The target is the YkgJ family cysteine cluster protein of Priestia megaterium.

Target sequence: MKDFKCTQCGDCCGPVPIAESELAKLKEAVQAMPNRLVSRLKSQKRNEMLCIFYDKKYKQCAVYESRPEICKMFGFYQGMQCDNNPGHATKSLGEGNKRLKEHQTNPAGILSISVGWDELLSK

Starting nanobody, numbered sequentially along the chain: QVQLQESGGGLVQPGGSLRLSCAASGSISSYLYVGWYRQAPGKQREPVAISRSSGKLYYAEPVKGRFTISRDNAQNKVYLQMNSLKPEDTAVYYCWLFDLSTFTDSWGQGTQVTVSS

Predicted structure:
Amino acid sequence: MKDFKCTQCGDCCGPVPIAESELAKLKEAVQAMPNRLVSRLKSQKRNEMLCIFYDKKYKQCAVYESRPEICKMFGFYQGMQCDNNPGHATKSLGEGNKRLKEHQTNPAGILSISVGWDELLSK
Amino acid sequence: QVQLQESGGGLVQPGGSLRLSCAASGSISSYLYVGWYRQAPGKQREPVAISRSSGKLYYAEPVKGRFTISRDNAQNKVYLQMNSLKPEDTAVYYCWLFDLSTFTDSWGQGTQVTVSS
């Protein structure tokens, strides 16, 4: 079995539901960003509803280590195969649902849609 | 729970074309993955084409270049244009929808596609 290796290509980077605890972690990550990085991410053009944190200049997720849980799950569950890591999407949806209980009980919204820079920069 | 209804299947000769439609009873907003699976007799159900919420498209290798998925979020419809059909494409085709926020899916009842001379 080949190891899963994310190339940060951005193909799966779109709006995702997040929980309140994940919003809090993303706010901390944004507070730690250099102002120039925040400015670049806010001003870059994005086709479609691509994630606001995907840095097109450096082709990487600007918050990779603080990714929401769903982003960490991509490529491992039936229905969300990673094209660069085929054959790893074997876990059942029920297994994934169990990891997302907070998203049901304490949702914070949809990153890049209802949760954007105004919310992320607020206290 | 969103309900899905497929249409557009039928009998077609090799090399022909069909366009499948899937009508959803509710929103298929950008946070849902939507697509098509198929199941041939005696085989497991397999993915054919998936439209992700970001707009990125997945196609199974056997159908690349011949099939095109599209969605109409305003009308809550998903389409599969199937060109250059081969006998190997014979299967029941299912519309499929995946809700990322609950990690649950929904399936249509299926529509038969038969490619035969």

All structures and binding effects described here, however plausible, are computed predictions rather than measurements.

Design 1 introduces p.Tyr31Asp, p.Phe98Leu and p.Asp105Tyr into the starting nanobody, the first parent. Taken together, these replacements are predicted to disfavor binding. In the parent, CDR3 residues Phe98 and Asp105 rest against target Leu93, while Tyr31 in CDR1 has no steady partner. The variant cannot be placed reliably on the target. Leucine may cover Leu93 less well than an aromatic ring, but its effect is not isolated.

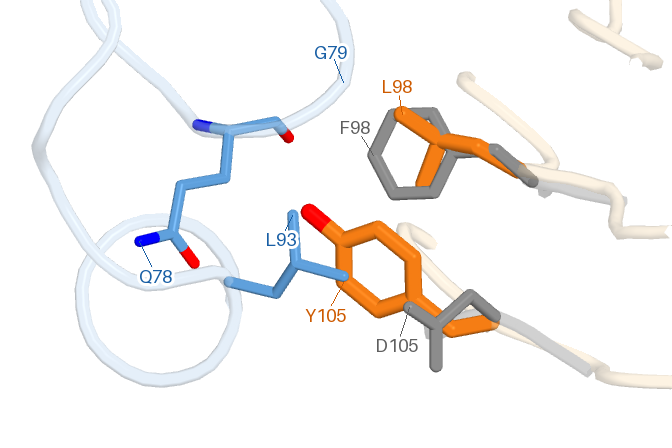
Binder p.Phe98Leu and p.Asp105Tyr, laid onto the parent's pose near target Gln78, Gly79 and Leu93, with old side chains gray, new ones orange and target residues blue. The close-ups each come from a single predicted structure, whose polar contacts are dashed; the text counts only contacts that most of the models share.

Once p.Arg52Lys and p.Leu100Arg are made in design 2, the modelled interaction is undermined. The parent's Arg52, in CDR2, forms a salt bridge with target Asp83 and a hydrogen bond to the target Gln81 backbone, and its Leu100, in CDR3, meets target Pro17. No dependable arrangement emerges for the variant, so contacts cannot explain the decline.

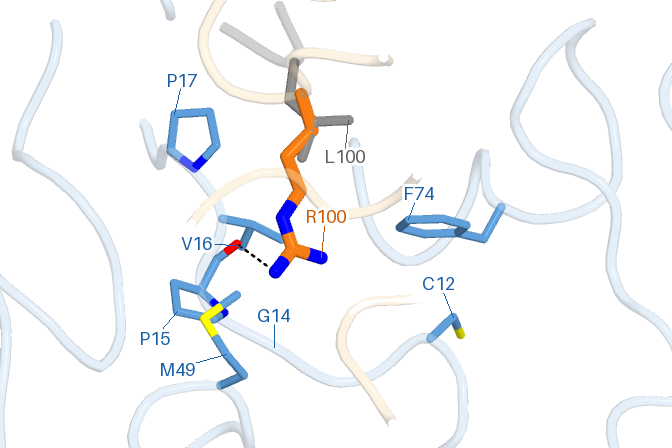
Binder p.Leu100Arg near target Cys12, Gly14, Pro15, Pro17 and Phe74.

Should p.Ser30Asn, p.Thr102Ile and p.Phe103Ser be adopted, as in design 3, the target is expected to be held more weakly. The parent's Ser30 only grazes target Met49, and its Thr102 bonds through the backbone to target Asn97. Its Phe103, however, nestles among target Met73, Tyr77, Met80, Leu93 and Leu100. The variant's pose is uncertain, but a small polar serine would plausibly leave this hydrophobic pocket unfilled.

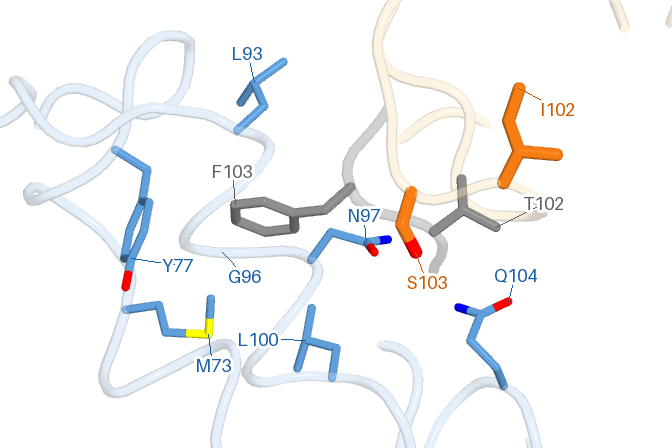
Binder p.Phe103Ser and p.Thr102Ile, laid onto the parent's pose near target Met73, Leu93, Asn97 and Leu100.

The predicted consequence of p.Arg52Ser and p.Leu100Gly in design 4 is weakened binding. Serine lacks the charge to pair with target Asp83, and glycine has no side chain to lay against target Pro17. Either loss could matter, and the variant finds no convincing position. The starting nanobody remains the parent.

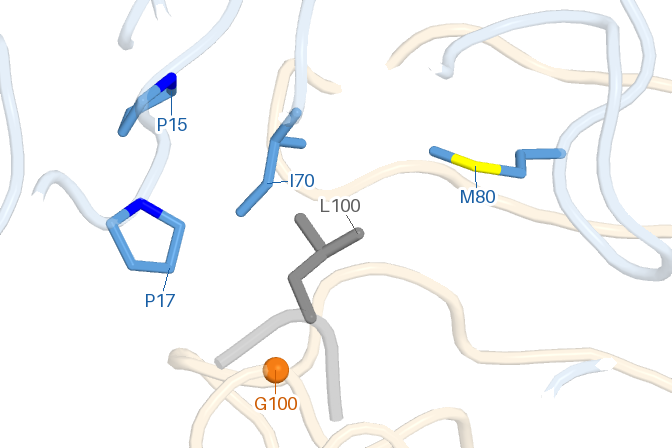
Binder p.Leu100Gly, laid onto the parent's pose near target Pro15, Pro17, Ile70 and Met80.

Design 5, the variant with p.Arg52Lys and p.Tyr58Phe, is predicted to bind better. Binder Lys52 keeps the salt bridge to target Asp83 but gives up the bond to target Gln81. Also in CDR2, Phe58 settles against Asp83, which tyrosine only brushed. Binder Ser54 and Leu100 newly reach target Cys13 and Phe74, respectively. Closer packing may outweigh the lost hydrogen bond. This design becomes the parent.

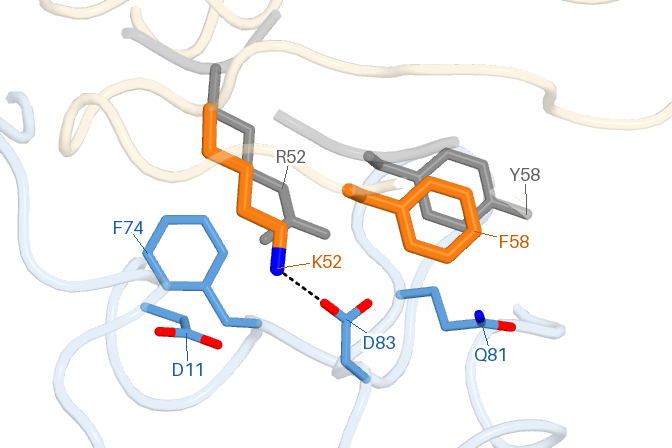
Binder p.Arg52Lys and p.Tyr58Phe near target Asp11, Phe74, Gln81 and Asp83.

In design 6, p.Trp96Asn, p.Leu100Arg and p.Ser101Leu are expected to strengthen the complex. Binder Arg100 trades leucine's contact with target Pro17 for hydrogen bonds to the backbone of target Cys12 and Pro15, whose carbonyls suit a guanidinium group, and still lies against target Phe74. Binder Leu101 covers target Pro15 and Ile113, whereas serine scarcely reached Pro17. Binder Asn96 largely relinquishes target Gly79.

The pose shifts, so that binder Tyr31 engages target Glu48 and Met49 and framework Tyr37 bonds to the target Gly79 backbone, while binder Ser30 and Ser54 lose contacts. All three replacements are carried forward. Since design 2 also contains Lys52 and Arg100, the arginine's value probably depends on its surroundings.

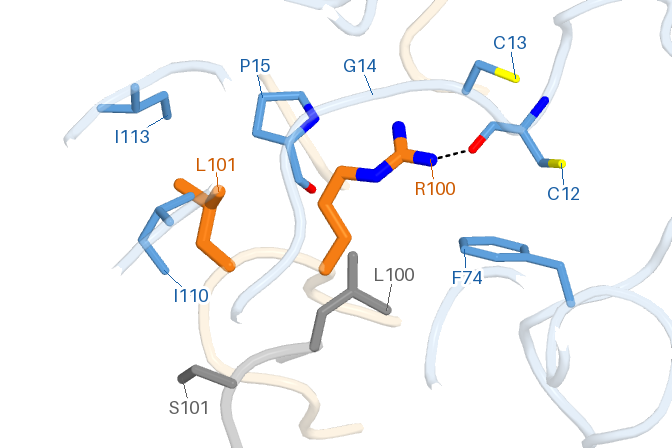
Binder p.Leu100Arg and p.Ser101Leu near target Cys12, Gly14, Pro15, Phe74 and Ile113.

Taken as a set, p.Ile50Leu, p.Phe58Ile and p.Leu101Arg in design 7 are predicted to disfavor binding strongly. The parent's Ile50 and Phe58 share target Gln81, and the ring extends to target Asp83 and Pro86. The variant has no reliable pose. Losing that ring could contribute, as could bringing a charge to the nonpolar target residues Pro15 and Ile113.

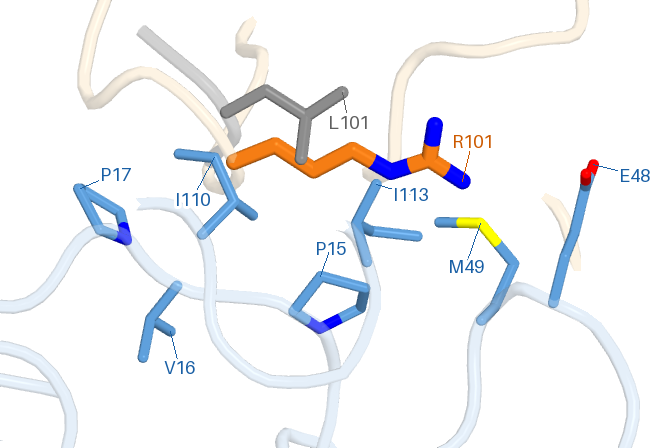
Binder p.Leu101Arg near target Pro15, Pro17, Glu48, Met49 and Ile113.

Once p.Arg100Leu and p.Leu101Thr are made in design 8, the modelled interaction is severely undermined. Leucine's side chain cannot donate arginine's hydrogen bonds to target Cys12 and Pro15, and both new residues lean on target Pro17 instead. The binder moves, and its Tyr31 loses target Glu48, Met49 and Ile113. This suggests that the Arg100 and Leu101 pair anchors the parent's orientation.

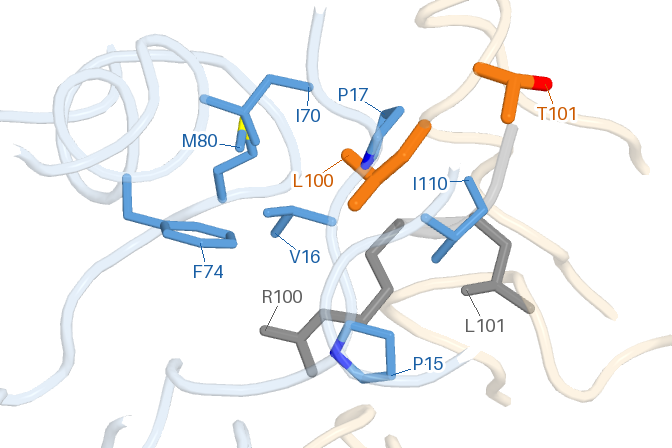
Binder p.Arg100Leu and p.Leu101Thr near target Pro15, Pro17, Ile70 and Phe74.

Should p.Phe58Ala and p.Phe98Ser be adopted, as in design 9, the target is expected to be held far more weakly. Binder Ala58 loses target Gln81 and Pro86 and hardly reaches Asp83. Binder Ser98 keeps target Gly79 but loses Phe74, Met80 and Leu93. A new salt bridge from binder Lys52 to target Asp11 apparently cannot compensate for the missing aromatic surfaces.

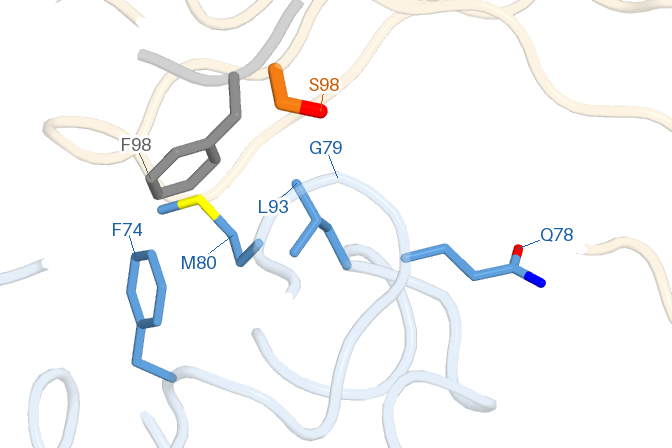
Binder p.Phe98Ser near target Phe74, Gly79, Met80 and Leu93.

The computed consequence of p.Ser54Asp, p.Phe98Leu and p.Arg100Thr in design 10 is greatly weakened binding. The parent's Ser54 has no steady contact, but its Phe98 and Arg100 both flank target Phe74. The variant cannot be positioned with confidence. Threonine is probably too short to reach the backbone that arginine binds, and leucine may fill the phenylalanine site poorly.

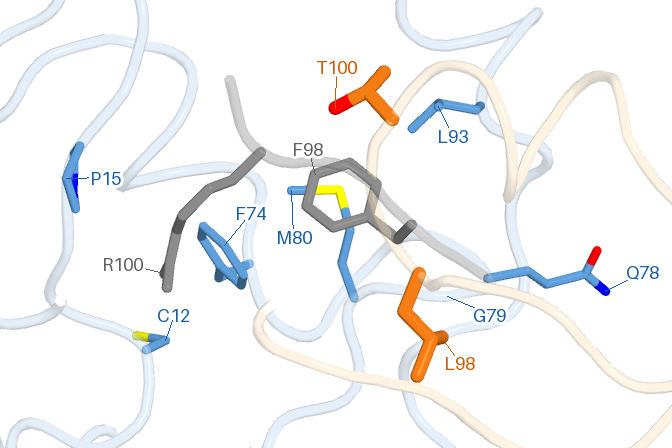
Binder p.Arg100Thr and p.Phe98Leu, laid onto the parent's pose near target Cys12, Pro15, Phe74, Met80 and Leu93.

Design 11, the variant with p.Lys52Arg and p.Asn96Ser, is predicted to bind worse. Binder position 52 retains its salt bridge to target Asp83, and position 96 still only skims target Gly79. The hydrogen bond from binder Tyr31 to target Glu48 disappears, but contacts at the replaced positions do not explain the result.

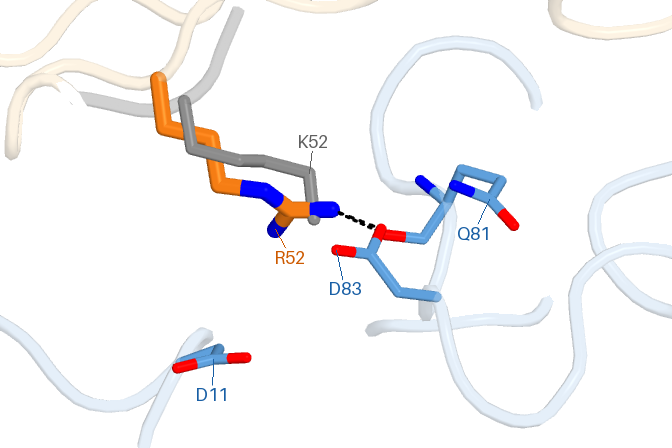
Binder p.Lys52Arg near target Asp11, Gln81 and Asp83.

In design 12, p.Tyr31Arg and p.Asn96Phe are expected to strengthen the complex. Binder Arg31 keeps only target Met49, giving up tyrosine's contacts with Pro15, Glu48 and Ile113. Binder Phe96 takes over target Gly79 from binder Phe98. Framework Tyr37 gains target Gln78, and binder Lys52 adds a salt bridge to target Asp11. These gains may outweigh the losses, though neither replacement is tested alone. Both pass into the new parent.

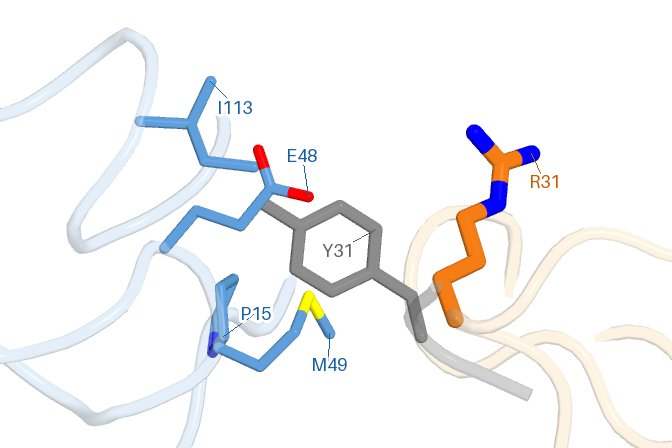
Binder p.Tyr31Arg near target Pro15, Glu48, Met49 and Ile113.

Taken as a pair, p.Ile50Lys and p.Lys52Val in design 13 are predicted to disfavor binding strongly. The parent's Lys52 bridges target Asp11 and Asp83 and bonds to the target Gln81 backbone, whereas valine merely grazes Asp11. Binder Lys50 picks up Asp83 but loses isoleucine's packing against Gln81. The positive charge seems better placed at position 52, within reach of both aspartates.

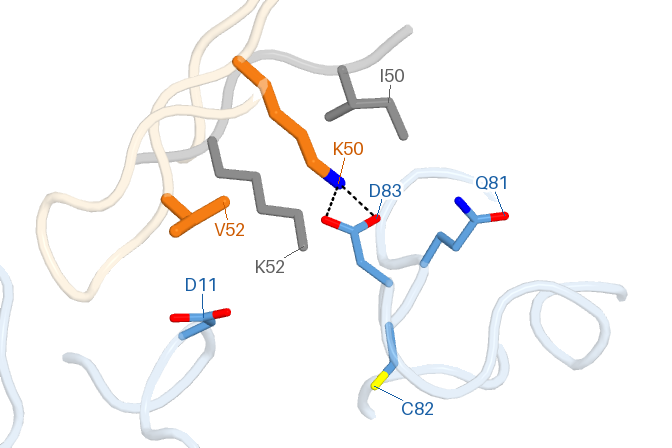
Binder p.Lys52Val and p.Ile50Lys near target Asp11, Gln81, Cys82 and Asp83.

Once p.Tyr33Arg and p.Phe103Ile are made in design 14, the modelled interaction stays about as strong as the parent's. In CDR1, Arg33 exchanges packing against target Phe74 for a hydrogen bond to the target Gln81 backbone, which binder Lys52 releases. Binder Ile103 keeps target Ile70, Leu93 and Leu100 and adds Pro17, but loses Met73, Met80 and Asn97. The changes may offset one another, and the parent is retained.

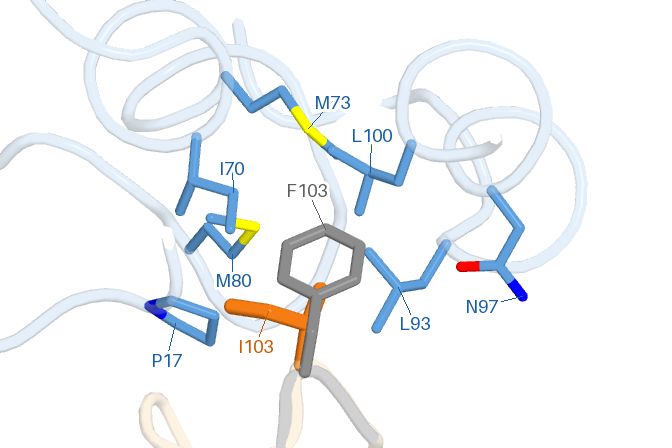
Binder p.Phe103Ile near target Pro17, Ile70, Met73, Met80, Leu93 and Leu100.

Should p.Ile50Val and p.Phe103Met be adopted, as in design 15, the target is expected to be held more tightly. Binder Val50 still meets target Gln81. Binder Met103 loses target Leu93 but keeps Ile70, Met73, Met80 and Leu100, and its backbone bonds to target Asn97. Binder Phe98 regains target Gly79, while binder Lys52 presses against target Asp11 and loses its Gln81 hydrogen bond. Flexible methionine may let CDR3 seat better, although valine could also contribute. This design becomes the parent.

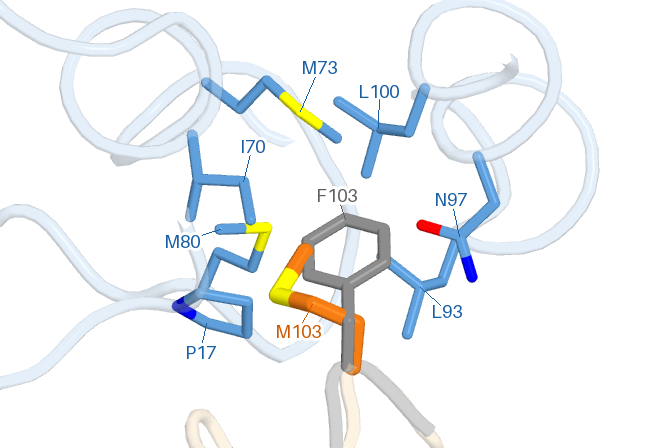
Binder p.Phe103Met near target Ile70, Met73, Met80, Leu93, Asn97 and Leu100.

The predicted consequence of p.Arg100Tyr and p.Leu101Asn in design 16 is much weaker binding. The parent's Arg100 bonds to the backbone of target Cys12, Gly14 and Pro15, a network that a tyrosine hydroxyl is unlikely to reproduce. Polar asparagine also seems a poor match for target Pro15 and Ile113. No trustworthy pose is available to check either explanation.

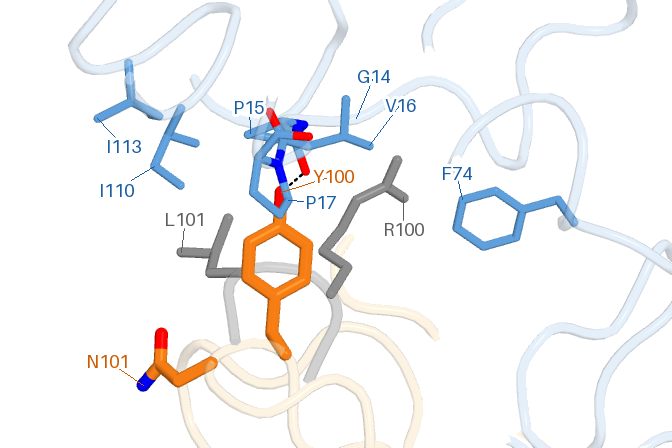
Binder p.Arg100Tyr and p.Leu101Asn near target Gly14, Pro15, Phe74 and Ile113.

Design 15 is the best overall, with a confidently modelled interface and far better predicted binding than the starting nanobody. It carries p.Tyr31Arg, p.Ile50Val, p.Arg52Lys, p.Tyr58Phe, p.Trp96Phe, p.Leu100Arg, p.Ser101Leu and p.Phe103Met.

Final sequence: QVQLQESGGGLVQPGGSLRLSCAASGSISSRLYVGWYRQAPGKQREPVAVSKSSGKLFYAEPVKGRFTISRDNAQNKVYLQMNSLKPEDTAVYYCFLFDRLTMTDSWGQGTQVTVSS

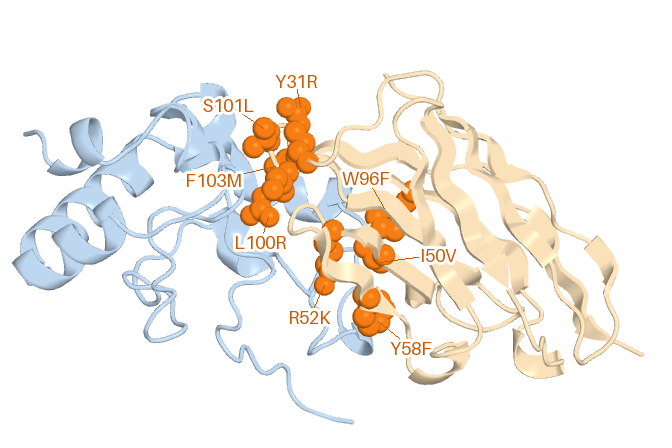
The final complex, with the target pale blue, the binder pale orange and side chains that differ from the start as orange spheres.

The predictions favor a CDR3 that combines hydrophobic packing with recognition of the target backbone. Binder Phe98 covers target Phe74, Met80 and Leu93, binder Leu101 covers target Pro15 and Ile113, and binder Arg100 donates hydrogen bonds along the target's Cys12 to Pro15 loop. Position 103 suits a sizeable nonpolar side chain, with methionine in the best design. In CDR2, the predictions favor lysine at 52, between target Asp11 and Asp83, together with an aliphatic residue at 50 and phenylalanine at 58, both against target Gln81. Positions 31 and 96 accept more varied chemistry.

They disfavor designs that shrink the rings at 58 or 98, remove the charge at 52, put serine at 103, or break up the Arg100 and Leu101 pair. Because every design combines replacements, these preferences for individual positions remain inferences.